Q: The target is a DUF7344 domain-containing protein from Haloarcula sp. Atlit-7R.

Target sequence: MTNRSAFPELSDTEYHSLLSSKRRRATLVALADQEHPVDLTDLAVAVGAHETNTPASEVAVDDLVVLSLHHHHLPKMNDLGVLDYDPKTKRVR

Starting minibinder: PSKPEKLIKKLLKELSKKLSKKEKKVFADLLEAINDSAEKYNASDKVIKEIVKEAFVAVKEAMKDGSKFNEKDYKELMKRVKELLEEEQQ

Computed backbone of the complex, before any changes:
Amino acid sequence: MTNRSAFPELSDTEYHSLLSSKRRRATLVALADQEHPVDLTDLAVAVGAHETNTPASEVAVDDLVVLSLHHHHLPKMNDLGVLDYDPKTKRVR
Amino acid sequence: PSKPEKLIKKLLKELSKKLSKKEKKVFADLLEAINDSAEKYNASDKVIKEIVKEAFVAVKEAMKDGSKFNEKDYKELMKRVKELLEEEQQ
């Protein structure tokens, strides 16, 4: 999921900006393993699991992960065109 | 790394010494969002330092007595960050 060729529409600067965040890298990995659409809460658990190398069944929802995904990371990734996030439904398509 | 990213990493390292483990985690997450904004606005070092200090204070105030950094705290900080960045553009 972090292969440069996976994002051919991004400039080199946009590509580096996308991947500069540990949270966004974990988000891309988590989305690759999920059936879409993905609810924000389910995504936050998967991201937390990836960030801590812990099975998702053992990860509680982390409010900060939810907040940062909803208010910052998913909107940025949507604006870059790498995913489709609807903030009203809180789903990644 | 970008110029804002280098400065923000330095400030994170220095200021995190004054934070608990839980506060560090929150502060580091906030600084990822701040870095993206600083790069977008091509922010000066002066404004970046001001924003990072405001984020540090916000974390300490919101999390004193063991409280969590909640959605209201997050939105207020990010609104303030945007204001400081926009003021520099004018």

A: All structures and outcomes here are computed predictions, and no affinity is measured.

Q: The binder's Glu71 rests against the target's Leu67 and hydrogen-bonds to its His71. What does E71L do?

A: Predicted affinity falls sharply, and the model cannot place the binder reliably. Leucine cannot form that hydrogen bond, which may explain the loss.

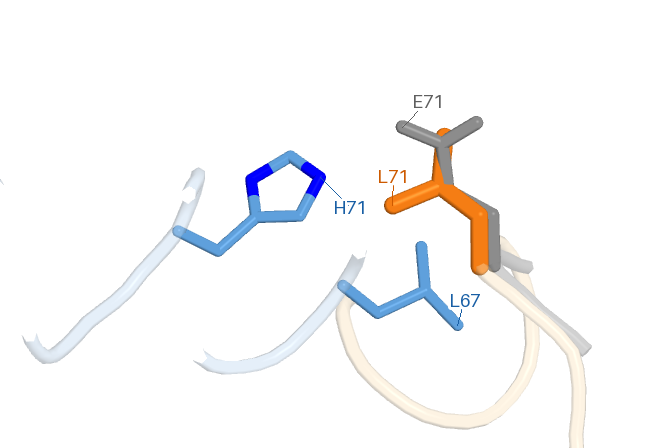
E71L is overlaid on the earlier pose near Leu67 and His71, with the old side chain gray, the new one orange and target residues blue. Throughout, dashed lines are the polar contacts of just the one model drawn; the text counts only contacts that most of the models share.

Q: The binder's Asp36 forms a salt bridge with the target's Arg24, hydrogen-bonds to His72 and lies against His72 and Lys76. What about D36T?

A: It is expected to hurt badly, and no dependable binding arrangement emerges. Threonine probably lacks the negative charge this basic patch calls for.

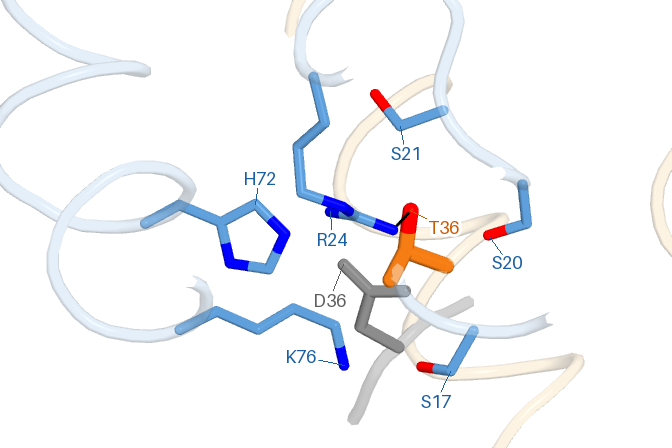
D36T is shown with the target's Arg24, His72 and Lys76.

Q: And D36S, at the same Arg24 salt bridge?

A: This candidate is also far inferior by the score, with its placement uncertain. Serine is unbranched, so missing charge is a likelier cause than threonine's shape.

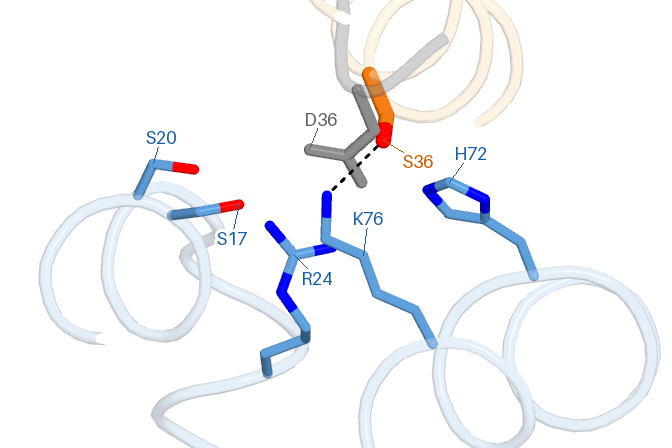
D36S appears beside the target's Arg24, His72 and Lys76.

Q: The binder's Glu32 sits against the target's Ser21, hydrogen-bonding to it and to the Lys22 backbone. How does E32L fare?

A: It is predicted to bind much more weakly. Leucine only grazes Lys22 and Arg23, which apparently cannot replace the hydrogen bonds.

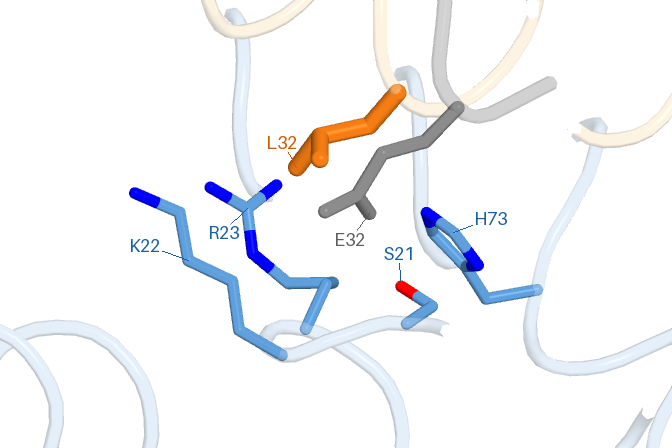
E32L is shown with the target's Ser21, Lys22 and Arg23.

Q: The binder's Asp29 makes a salt bridge with the target's Arg23 and touches Leu64. What comes of D29I?

A: Predicted affinity falls. Isoleucine keeps the Leu64 contact but loses the salt bridge, a likely cost. The binder's Glu32 also trades its bond to the Lys22 backbone for one to the target's His73.

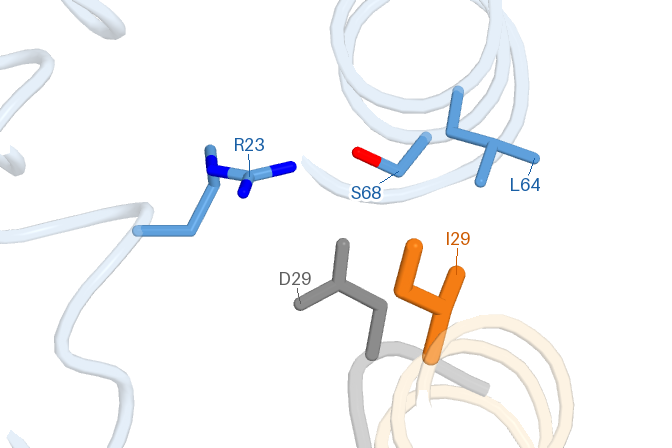
D29I appears with the target's Arg23 and Leu64.

Q: What if E32D shortens the acid that bonds to the target's Ser21 and Lys22?

A: That is expected to help, and this candidate becomes the template, the design that further changes build on. Asp32 keeps Ser21 and hydrogen-bonds to His73 instead of Lys22, while the binder's Tyr74 gains contact with the target's Leu67. The shorter acid may let the surfaces fit more closely.

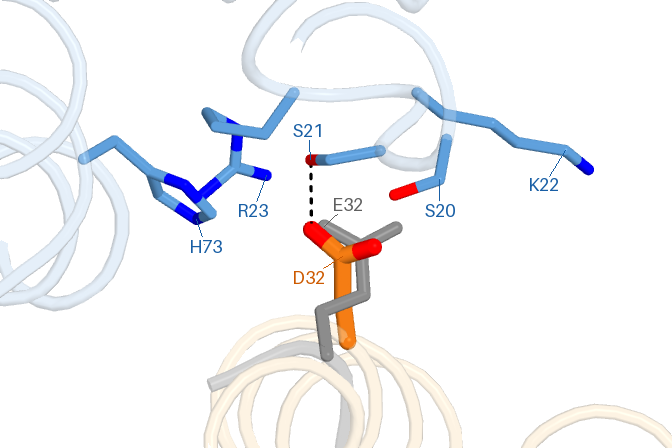
E32D is shown among the target's Ser21, Lys22 and His73.

Q: Asp32 now bonds to the target's Ser21 and His73. What does D32G do?

A: The candidate is much less likely to bind, by the model. Glycine makes no lasting target contact, and the binder's Tyr74 loses Leu67, although its Lys75 meets the target's His71. The lost hydrogen bonds probably matter, and glycine can also destabilize a helix.

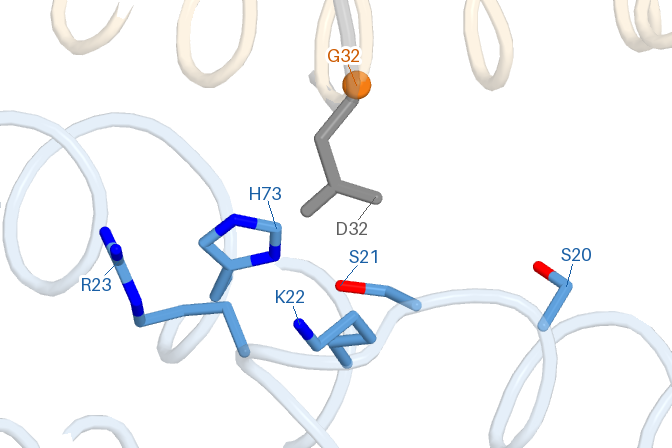
D32G appears near the target's Ser21 and His73.

Q: How about D29E, lengthening the acid that meets the target's Arg23 and Leu64?

A: It is inferior by the score. The salt bridge and Leu64 contact both remain, so the contacts do not explain this. Perhaps the longer chain fits less comfortably.

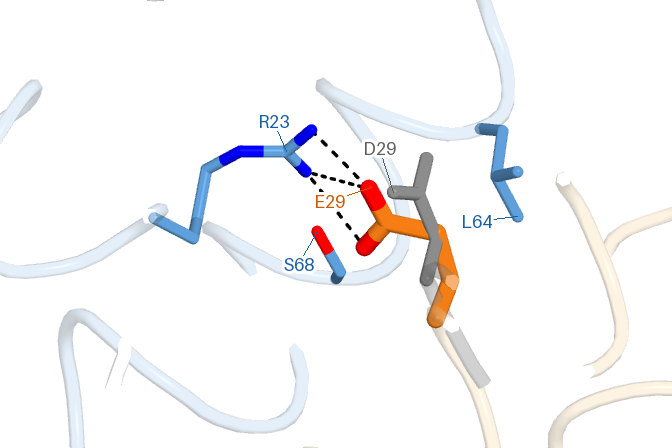
D29E is shown with the target's Arg23 and Leu64.

Q: And D29N, an amide in place of Arg23's acidic partner?

A: It is predicted to bind more weakly. Asn29 still touches the target's Leu64, but the salt bridge disappears, as does Tyr74's contact with Leu67. Asparagine is about the size of aspartate, which suggests that charge matters too.

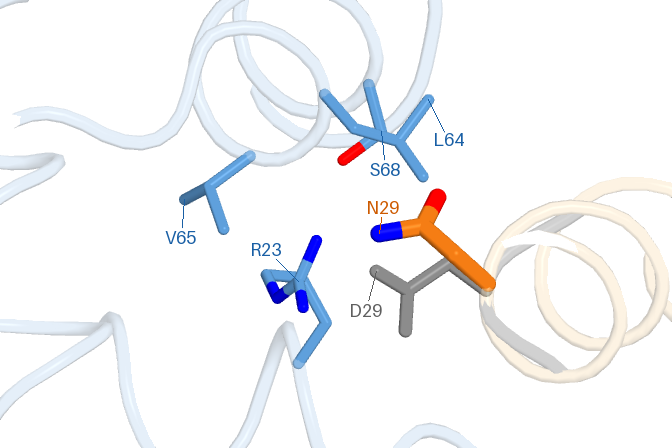
D29N appears beside the target's Arg23 and Leu64.

Q: The binder's Asn35 has no consistent contact with the target. What happens with N35K?

A: Predicted affinity rises, and the change joins E32D in the template. Lys35 hydrogen-bonds to the target's Ser20, including its backbone. That reach seems to outweigh sitting near the like-charged Arg24 and losing Asp32's bond to His73.

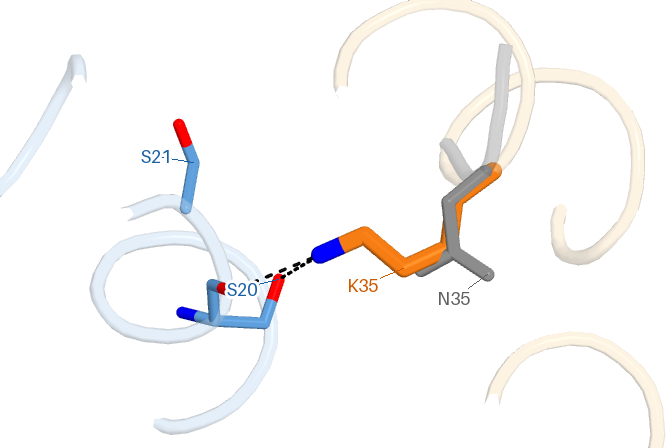
N35K is shown with the target's Ser20 and Ser21.

Q: Asp32 still touches and hydrogen-bonds to the target's Ser21. What about D32S?

A: It is expected to hurt greatly. Serine merely brushes Ser21 and His73, and the binder's Lys35 loses its bond to the Ser20 backbone, though Lys75 gains contact with the target's His71. A small hydroxyl apparently cannot stand in for a carboxylate here.

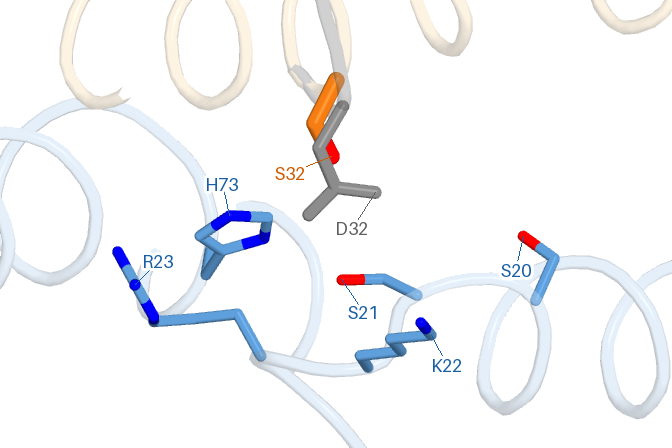
D32S appears with the target's Ser20, Ser21 and His73.

Q: What does D29Y do to the position that pairs with the target's Arg23 and touches Leu64?

A: Predicted affinity falls steeply. Tyrosine lies against both residues but forms no salt bridge. Its bulk may explain why it costs more than the other replacements there.

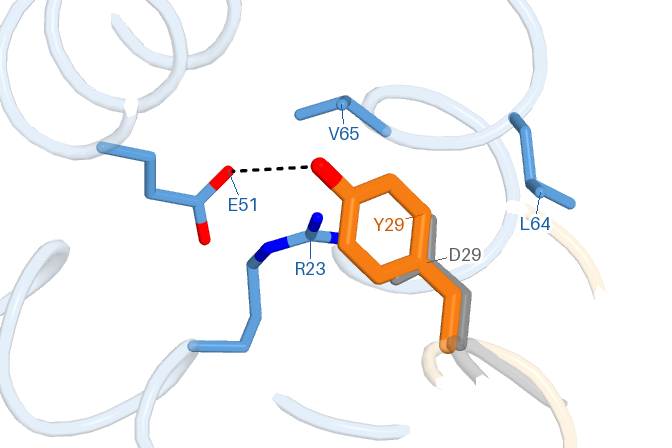
D29Y is shown near the target's Arg23, Leu64 and Val65.

Q: The binder's Asn70, in a loop, only skims the target's Leu67. How does N70V fare?

A: It is about level by the score, so the template keeps Asn70. Valine's contact with Leu67 is just as faint, suggesting that this position contributes little.

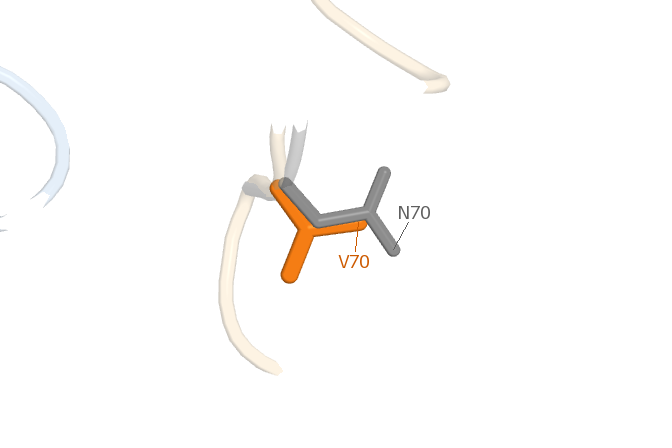
N70V is shown with no target residue close enough to draw.

Q: The binder's Ala33 rests against the target's His72. What follows from A33V?

A: This candidate is predicted to bind more tightly and becomes the template. Val33 also meets His72, and its larger nonpolar surface may cover the ring better. The binder's Lys35 is no longer close to the target's Arg24, which could ease repulsion.

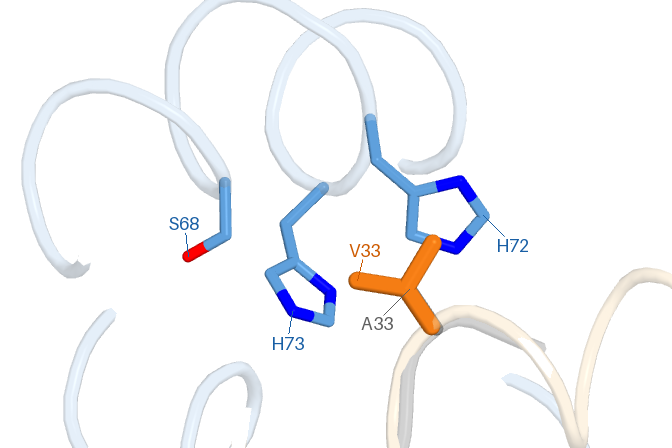
A33V appears with the target's Ser68, His72 and His73.

Q: What about D36Y, replacing the acid that engages the target's Arg24, His72 and Lys76?

A: It is far less likely to bind, by the model, which finds no trustworthy pose. Like threonine and serine, tyrosine offers a hydroxyl but no charge, again pointing to a need for the acid.

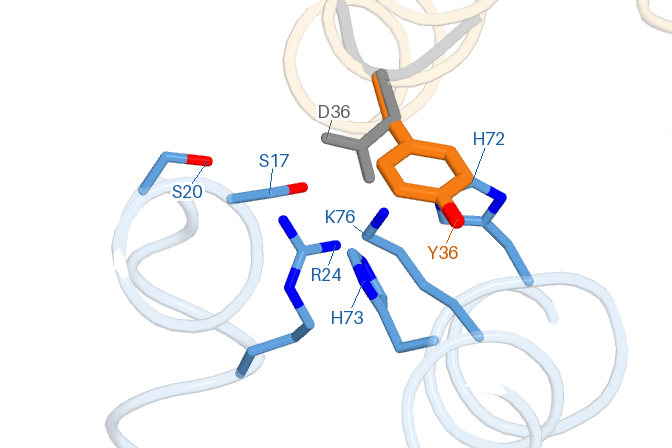
D36Y is overlaid on the earlier pose near the target's Arg24, His72 and Lys76.

Q: Val33 lies against the target's His72. What does V33S do?

A: It is expected to hurt. Serine still touches His72, and the binder's Lys25 is no longer near the target's like-charged Arg23, so the contacts alone give no clear cause. A small polar group may cover the ring less well than valine.

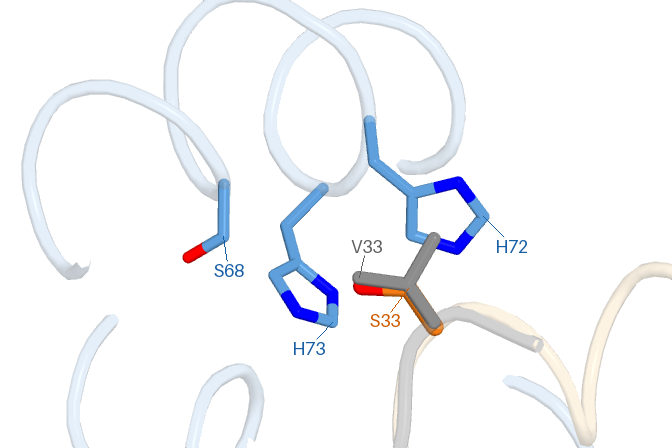
V33S is shown with the target's Ser68, His72 and His73.

Q: Which design is best overall?

A: The template carrying E32D+A33V+N35K. It is predicted to bind much more tightly than the starting design, and its interface is modelled with confidence.

Final sequence: PSKPEKLIKKLLKELSKKLSKKEKKVFADLLDVIKDSAEKYNASDKVIKEIVKEAFVAVKEAMKDGSKFNEKDYKELMKRVKELLEEEQQ

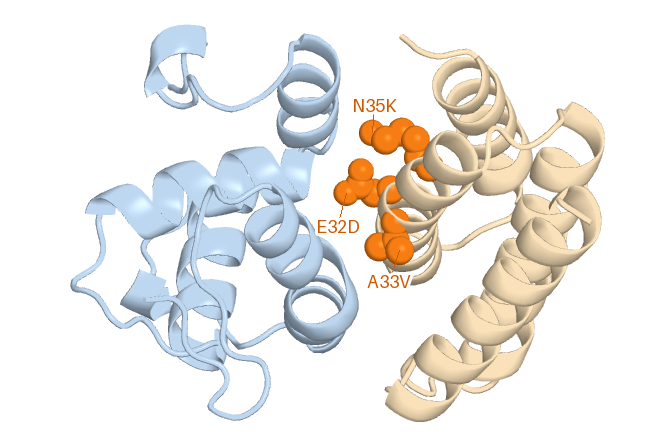
The final complex has the target in pale blue, the binder in pale orange and the side chains that differ from the start as orange spheres.

Q: What does this target want from a binder?

A: The predictions favor short acids along the binder's second helix: Asp29 for the target's Arg23, Asp32 for Ser21, and Asp36 for Arg24 and His72. They also favor a compact nonpolar Val33 against His72 and a long Lys35 reaching Ser20. On the binder's fourth helix, they prefer Glu71 to leucine beside the target's Leu67 and His71.

Other modelled contacts go untested. The binder's Val26, Leu30 and Tyr74 gather around the target's Leu64, while its Lys25 and Lys68 form salt bridges with Asp62 and Asp63, respectively.

The predictions argue against uncharged replacements for the interface acids, whether small, greasy or aromatic, against the longer glutamate at 29 or 32, and against serine at 33.